Researcher: A tryptophan on a short helix stands out at this site on a CBM6 domain-containing protein from Bacteroidia. My starting design against it is a 94-residue helical minibinder.

Target: MSCQPTKKQTEYAGKPFHDSVYQAGPQTIPGKLHCEYYDFGGEGIAFHDEDSVNSGSGALNPANGTYLHEFRMNEAVDISYTKFTEPPIDSTIYNLVQPEKNQLYVGWTKPGEWTKYTVDVIETGTYNLGLMYTSNKGGKISVSVNDADATGPIDIPTTFNEADTVAWRQWHHWNYLGNMAEIKLEKGLQTITLHTIENGDMNYDYISFDRINE

Starting binder: MSEWAKKALKVLKELREELKKLFKERELDFKNDYEAHKYASLKDMVENAIEQVEEGKYTLEFLEELLERVKNLGDEGLERFIEEIEELIEKFRE

Folding the sequences together gives this model.
Amino acid sequence: MSCQPTKKQTEYAGKPFHDSVYQAGPQTIPGKLHCEYYDFGGEGIAFHDEDSVNSGSGALNPANGTYLHEFRMNEAVDISYTKFTEPPIDSTIYNLVQPEKNQLYVGWTKPGEWTKYTVDVIETGTYNLGLMYTSNKGGKISVSVNDADATGPIDIPTTFNEADTVAWRQWHHWNYLGNMAEIKLEKGLQTITLHTIENGDMNYDYISFDRINE
Amino acid sequence: MSEWAKKALKVLKELREELKKLFKERELDFKNDYEAHKYASLKDMVENAIEQVEEGKYTLEFLEELLERVKNLGDEGLERFIEEIEELIEKFRE
Repeated sequence: MSCQPTKKQTEYAGKPFHDSVYQAGPQTIPGKLHCEYYDFGGEGIAFHDEDSVNSGSGALNPANGTYLHEFRMNEAVDISYTKFTEPPIDSTIYNLVQPEKNQLYVGWTKPGEWTKYTVDVIETGTYNLGLMYTSNKGGKISVSVNDADATGPIDIPTTFNEADTVAWRQWHHWNYLGNMAEIKLEKGLQTITLHTIENGDMNYDYISFDRINE
Repeated sequence: MSEWAKKALKVLKELREELKKLFKERELDFKNDYEAHKYASLKDMVENAIEQVEEGKYTLEFLEELLERVKNLGDEGLERFIEEIEELIEKFRE
């Protein structure tokens, strides 16, 4: 026992998402971190999901090769896309902020779930975070950087609007919450983890990272 | 445009309009947003089918998948279209 090997830190085994449409490598900060582009690596590495089946794109959307339907359909994280159909689901007048048409998002989130992202931070600095989301009941999230909590719990305001009398539609009132946290990021590759803490059933389009000028 | 394609477009455009009507009639009774997504996704599939027929790109596999999705929605207001799509498929095979 006179010589113990130098303790090796466990390296993160996840890899940045890419497919035939998104080929840019790690998502860049400052910018939008699209929540549907969570890393490859599987359960316990790149995500934790309470349901082992993607109930969104694989179950609800047309087959026959449409990108939005087939997006990550064989993975566990629930994914859908914003629908501007008539009657509308995601394009109602009850949106606080209008989402993009045909925009993929992580949906039907549950407390305890998380997704992880390899990102490329272009410049060391302090960043304001924002979230493009829906949350009928409000909730809480947190953001970790390199597996260390960076924000603590963040209160997510409800998007409930009593003027919309259609109960299921309350889950599809979109908003952008700006300045929800400030975090320090170092230049280079970092990992970002989005945690759902309270209420769940929130939909996440993207996290924005805007550099604070010093 | 072939006679098959003209009939197919008529059926598909009527189906699109009926899905809009059914969604409006059912939306207050939906228990969750999955039901809304099923109607919207099927309508999007029908809109894609119209485009494919107009462009001459439709396939038997696409028609069979459409039929399955119409059946799986299980809305009694779509029963006429099941028969009409089945007829389109039979004529396509001829």

Modeller: That is the target's Trp168. The structures here are computed, and every effect on binding is a prediction drawn from them, with nothing measured. Each variant is made from and compared with the template, the best design so far.

Researcher: The binder's Lys43, in helix 2, makes no steady target contact. Would I regret ordering lysine 43 to tyrosine?

Modeller: Probably; predicted binding gets much worse. No reliable pose emerges, and the original contacts don't explain why.

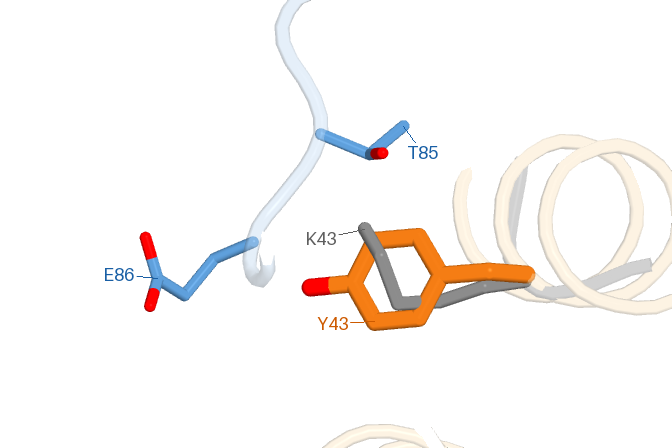
Lysine 43 to tyrosine, overlaid on the template's pose near Thr85 and Glu86, with the old side chain gray, the new one orange and target residues blue. Throughout, dashed lines are the polar contacts of just the one model drawn; the text goes by what most predictions agree on, which may be fewer bonds.

Researcher: The binder's Phe23, in helix 1, rests on the target's Pro87, Ile89 and Trp168. Any binding penalty from phenylalanine 23 to valine?

Modeller: Yes, a large predicted penalty. The binder's placement becomes uncertain. Valine is hydrophobic too, but probably too small to cover that nonpolar patch.

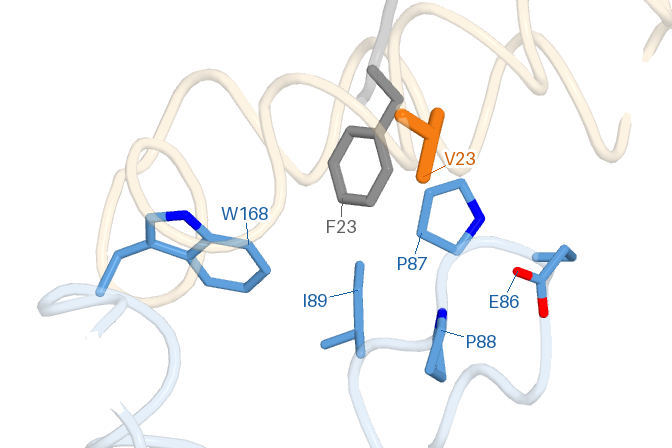
Phenylalanine 23 to valine, overlaid on the template's pose by the target's Pro87, Ile89 and Trp168.

Researcher: The binder's Ala36, in helix 2, sits against the target's Ile89 and Trp168. Does alanine 36 to methionine keep, gain or lose binding?

Modeller: It is expected to lose binding. Methionine keeps both neighbours and reaches the target's His172, and the binder's Asp33 picks up the target's Trp171. But the binder's His37 stops packing against the target's Lys83, so the extra bulk may disturb a close fit.

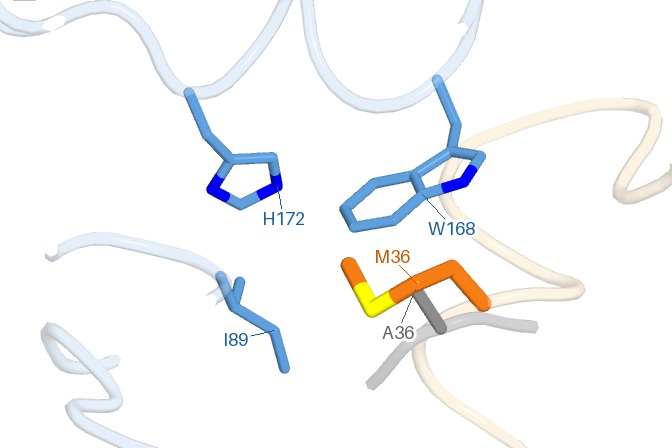
Alanine 36 to methionine, with the target's Ile89, Trp168 and His172.

Researcher: The binder's Asp33, in helix 2, touches the target's Trp108 and Trp168 and hydrogen-bonds to its His172. Does aspartate 33 to glutamate make it stick better?

Modeller: No, predicted binding is worse. The hydrogen bond and the Trp168 contact survive, but the Trp108 contact goes. With charge unchanged, the extra length is the likely problem.

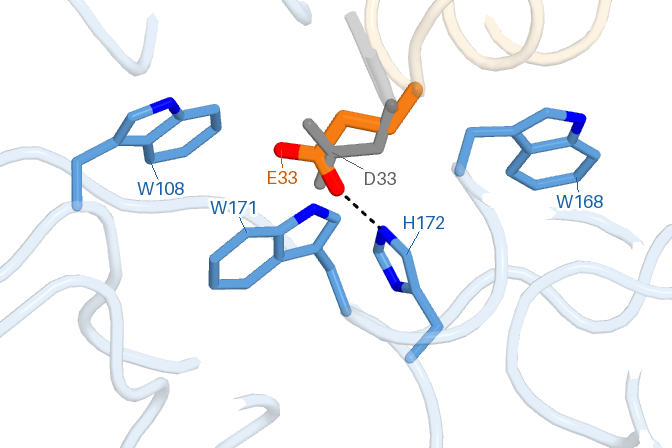
Aspartate 33 to glutamate, with the target's Trp108, Trp168 and His172.

Researcher: The binder's Glu27, in helix 1, lies against the target's Trp168, shares a backbone hydrogen bond with it and forms a salt bridge with Arg169. The binder's loop residue Phe30 also touches Trp168, and its Tyr34, in helix 2, covers the target's Leu60 and Trp108. Is binding lower or higher after glutamate 27 to proline, phenylalanine 30 to tyrosine and tyrosine 34 to histidine?

Modeller: Much lower, by prediction, with no dependable pose. Proline can distort a helix and cannot form that salt bridge, but no single mutation can be blamed.

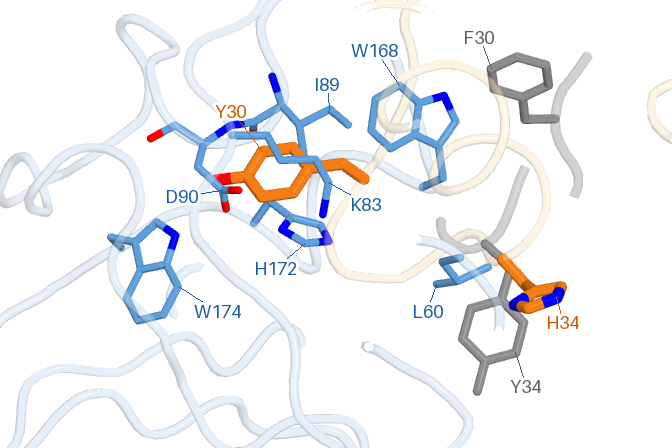
Phenylalanine 30 to tyrosine and tyrosine 34 to histidine, overlaid on the template's pose near the target's Leu60 and Trp168.

Researcher: Would I regret glutamate 27 to lysine, replacing the binder's partner for the target's Arg169?

Modeller: Probably; modelled binding falls sharply, and the binder has no clear placement. A positive charge beside Arg169 plausibly turns attraction into repulsion.

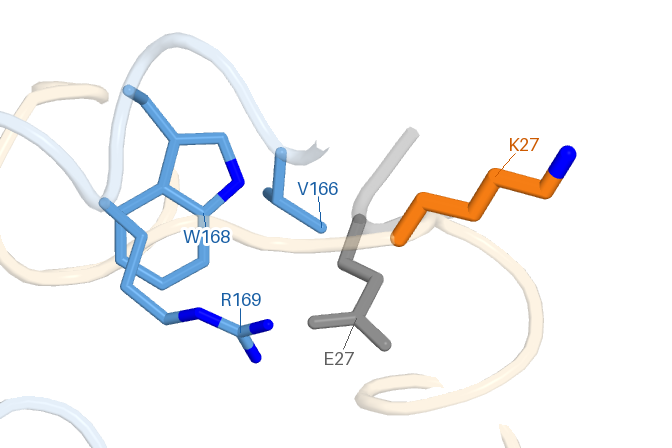
Glutamate 27 to lysine, overlaid on the template's pose by the target's Trp168 and Arg169.

Researcher: The binder's His37, in helix 2, nestles among the target's Leu60, Lys83 and Trp108 and hydrogen-bonds to Lys83. Any penalty from histidine 37 to aspartate?

Modeller: Yes, a predicted penalty, and the pose is uncertain. Aspartate could pair with lysine, but probably cannot replace the ring's packing.

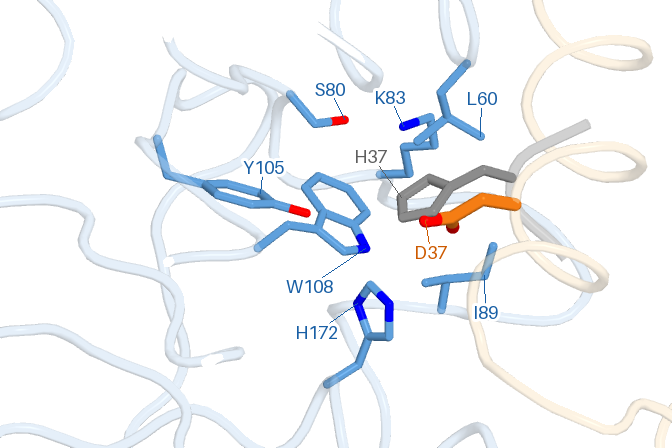
Histidine 37 to aspartate, with the target's Leu60, Lys83 and Trp108.

Researcher: The binder's loop residue Asn32 only grazes the target's Trp168. Do phenylalanine 30 to leucine, asparagine 32 to aspartate and tyrosine 34 to leucine together keep, gain or lose binding?

Modeller: They are expected to lose a great deal, leaving no trustworthy pose. Removing aromatic rings that met the target's tryptophans may matter, though the added charge could too.

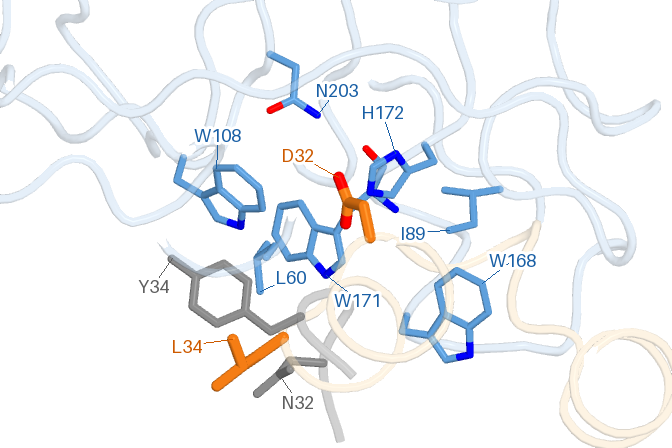
Tyrosine 34 to leucine and asparagine 32 to aspartate, overlaid on the template's pose near the target's Leu60, Trp108 and Trp168.

Researcher: Back at the salt bridge to the target's Arg169, does glutamate 27 to aspartate make the binder stick better?

Modeller: No, predicted binding is far worse, without a settled pose. Negative charge alone is apparently insufficient; the shorter side chain may not reach along the target's Trp168 to Arg169.

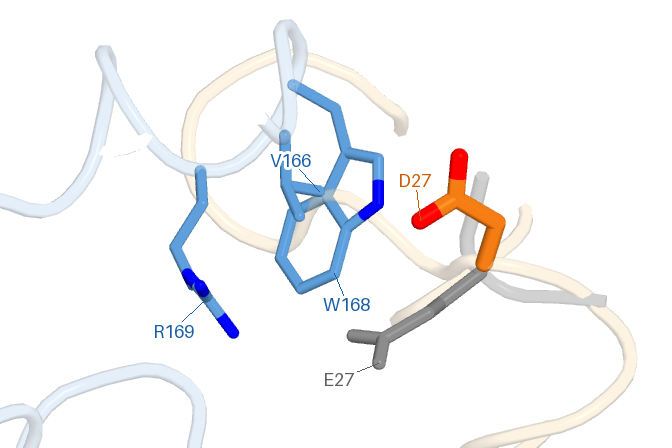
Glutamate 27 to aspartate, overlaid on the template's pose by the target's Trp168 and Arg169.

Researcher: Is binding lower or higher after phenylalanine 30 to glycine, where the binder's loop leans on the target's Trp168?

Modeller: Far lower, as modelled, and the placement is unreliable. Glycine removes the ring and probably loosens the loop.

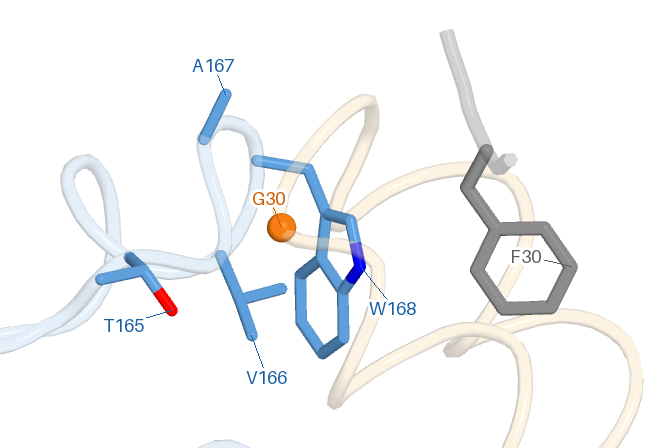
Phenylalanine 30 to glycine, overlaid on the template's pose near the target's Val166 and Trp168.

Researcher: The binder's Ser41, in helix 2, hydrogen-bonds to the target's Asn61 and Leu60 backbone and touches Pro62. The binder's Phe62, in helix 3, meets the target's Asn64. Would I regret combining tyrosine 34 to aspartate, serine 41 to histidine and phenylalanine 62 to glutamine?

Modeller: Probably; predicted binding drops steeply, with no convincing pose. Lost aromatic packing and crowding at the serine's position are both possible causes.

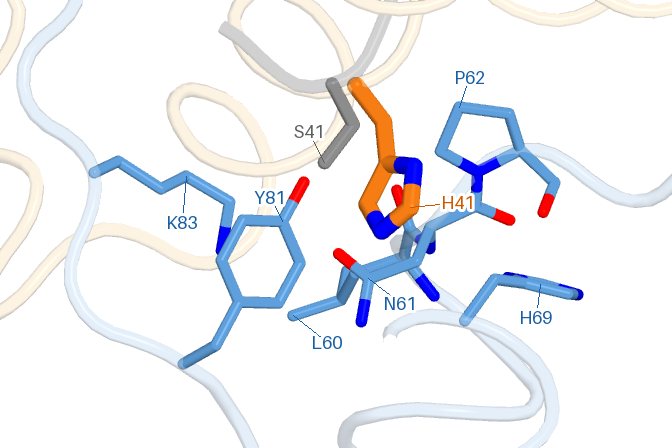
Serine 41 to histidine, overlaid on the template's pose by the target's Leu60, Asn61 and Pro62.

Researcher: At those same binder positions and the noncontacting Lys43, any penalty from serine 41 to tyrosine, lysine 43 to aspartate and phenylalanine 62 to tyrosine?

Modeller: Yes, a heavy predicted penalty, and the pose is doubtful. Both variants that enlarge Ser41 fare badly, which suggests little room there, but neither isolates it.

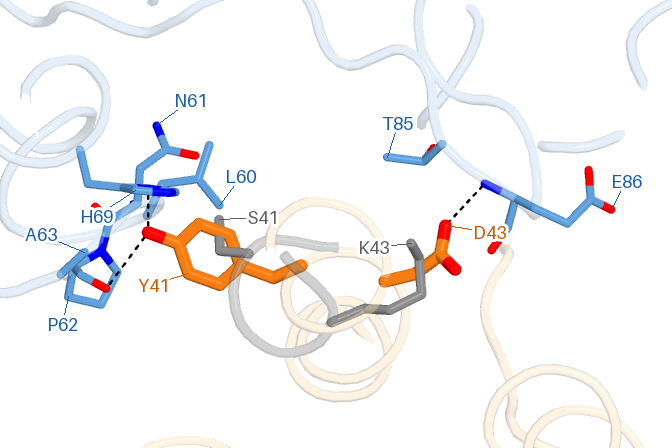
Serine 41 to tyrosine and lysine 43 to aspartate, with the target's Leu60, Asn61, Pro62 and Glu86.

Researcher: The binder's Phe30 meets the target's Trp168, and its His37 bonds to the target's Lys83. Do phenylalanine 30 to tyrosine, histidine 37 to tryptophan and lysine 43 to tyrosine keep, gain or lose binding?

Modeller: A large loss is expected, with no firm placement. The mutation at 43 does comparable damage alone, so this says little about the others.

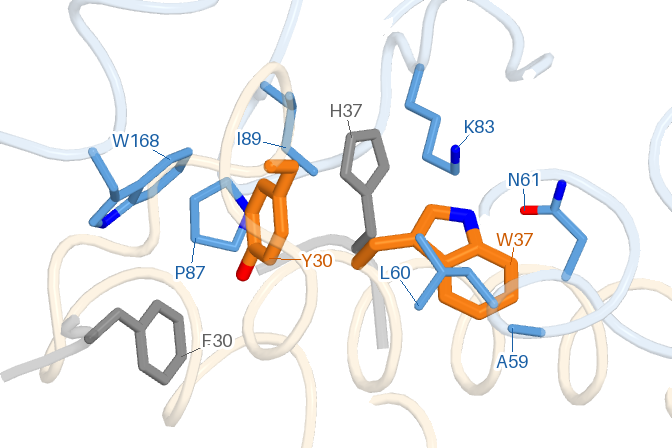
Histidine 37 to tryptophan and phenylalanine 30 to tyrosine, overlaid on the template's pose near the target's Leu60, Lys83 and Trp168.

Researcher: Does phenylalanine 30 to valine, at the contact with the target's Trp168, make the binder stick better?

Modeller: No, computed binding is much worse, and no clear pose forms. Together with glycine, this suggests that Trp168 needs a broad surface against it.

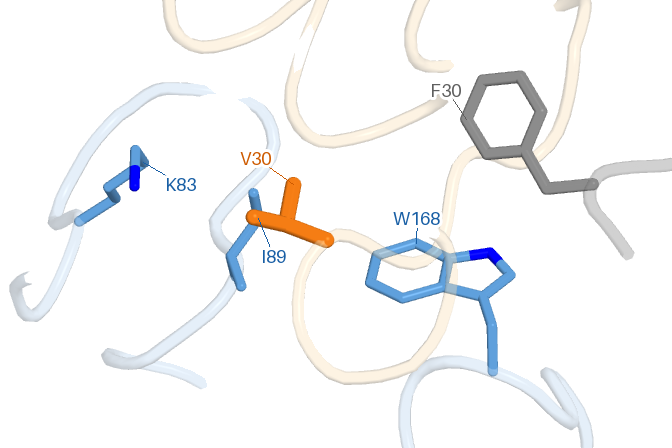
Phenylalanine 30 to valine, overlaid on the template's pose near the target's Ile89 and Trp168.

Researcher: The binder's Arg69, in helix 3, lies against the target's Pro62. Is binding lower or higher after arginine 69 to phenylalanine?

Modeller: Much lower, by prediction, with an uncertain pose. Aromatic rings often pack well on proline, but this spot may prefer a flexible, polar side chain.

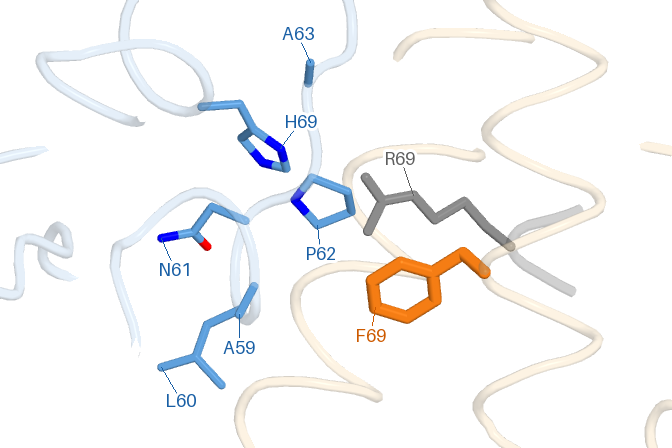
Arginine 69 to phenylalanine, with the target's Asn61, Pro62 and Ala63.

Researcher: The binder's Glu65, in helix 3, just brushes the target's Ala63, while its Glu27 and Arg69 hold the contacts already described. Would I regret glutamate 27 to tyrosine, glutamate 65 to aspartate and arginine 69 to glutamate?

Modeller: No, predicted binding improves greatly, and this becomes the template. Tyr27 keeps the packing and backbone hydrogen bond with the target's Trp168, lies against and hydrogen-bonds to Arg169, and reaches Pro87 and Pro88, bonding to the latter's backbone. Asp65 has no steady contact, and Glu69 stays on the target's Pro62. The binder's Phe23 gains the target's Thr85, while its His37 leaves the target's Leu60. Tyrosine's ring and hydroxyl plausibly outweigh the lost salt bridge, but the credit belongs to the set.

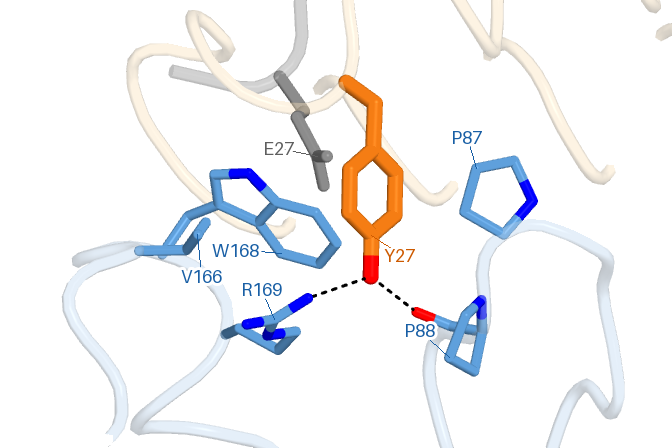
Glutamate 27 to tyrosine, with the target's Pro87, Pro88, Trp168 and Arg169.

Researcher: In this template, Tyr27 has those contacts, Tyr34 rests on the target's Leu60, and His37 touches the target's Trp108 and hydrogen-bonds to Lys83 and His172. Any penalty from tyrosine 27 to glutamate, tyrosine 34 to lysine and histidine 37 to aspartate?

Modeller: Yes, a large predicted penalty. Glu27 touches the target's Val166 and keeps the backbone bond to Trp168, but loses the prolines and Arg169. Lys34 lies on the target's Leu60 and Trp108 and forms a salt bridge with Asp78, and Asp37 forms one with the target's Lys83. The binder's Phe23 and Ala36 also shift their packing. The new charge pairs apparently cannot make up for the lost rings.

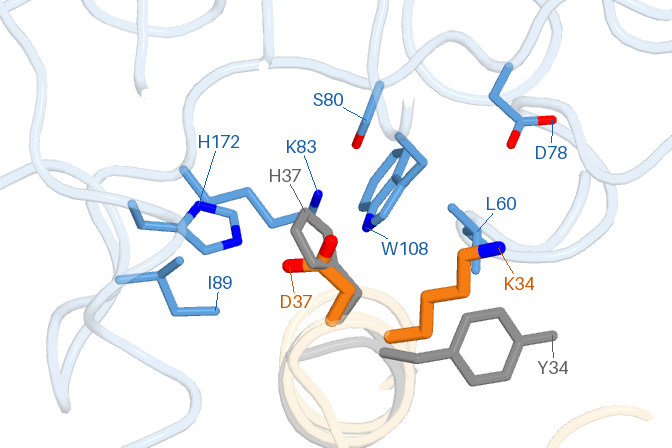
Histidine 37 to aspartate and tyrosine 34 to lysine, with the target's Leu60, Asp78, Lys83 and Trp108.

Researcher: The template's Glu69 sits against the target's Pro62. Does glutamate 69 to glutamine keep, gain or lose binding?

Modeller: It is expected to gain binding, so it becomes the template. Gln69 still touches Pro62, so the contacts don't explain the gain. A neutral amide may be easier to shield from water than a charge.

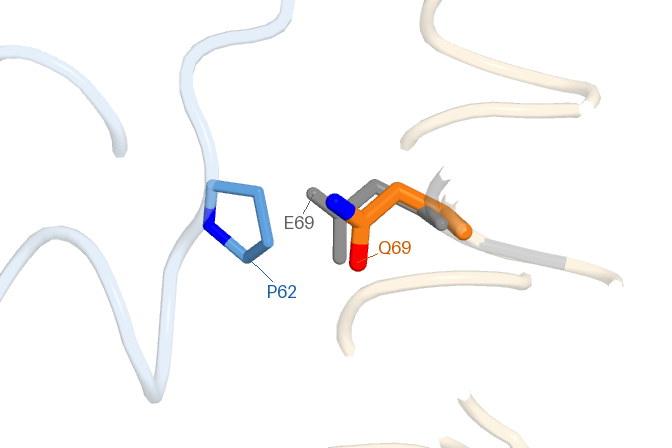
Glutamate 69 to glutamine, with the target's Pro62.

Researcher: Which design comes out best, and what does this target want?

Modeller: That one, carrying Tyr27, Asp65 and Gln69. It has a confidently modelled interface and is predicted to bind far better than the start.

Final binder: MSEWAKKALKVLKELREELKKLFKERYLDFKNDYEAHKYASLKDMVENAIEQVEEGKYTLEFLEDLLEQVKNLGDEGLERFIEEIEELIEKFRE

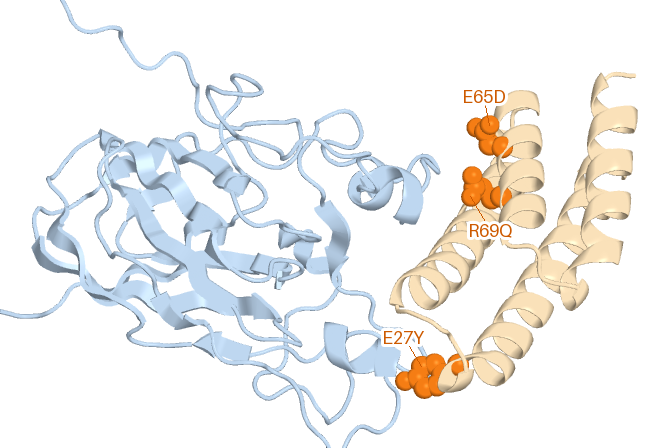
The whole final complex, with the target pale blue, the binder pale orange and side chains that differ from the start as orange spheres.

Modeller: The predictions favor aromatic cover for the target's Trp168 and its loop around Pro87: phenylalanine at binder positions 23 and 30, and tyrosine at 27, though that arrives with other mutations. Along helix 2 they favor a short aspartate at 33 for the target's His172, a small alanine at 36 and histidine at 37 for the target's Lys83. Tyr34 and Ser41 hold the target's Leu60 region, but are never mutated alone. At 69, neutral, polar glutamine suits the target's Pro62. The predictions argue against shrinking the aromatic residues, adding bulk at 36, lysine or aspartate at 27, tyrosine at 43, phenylalanine at 69, and trading ring packing for salt bridges.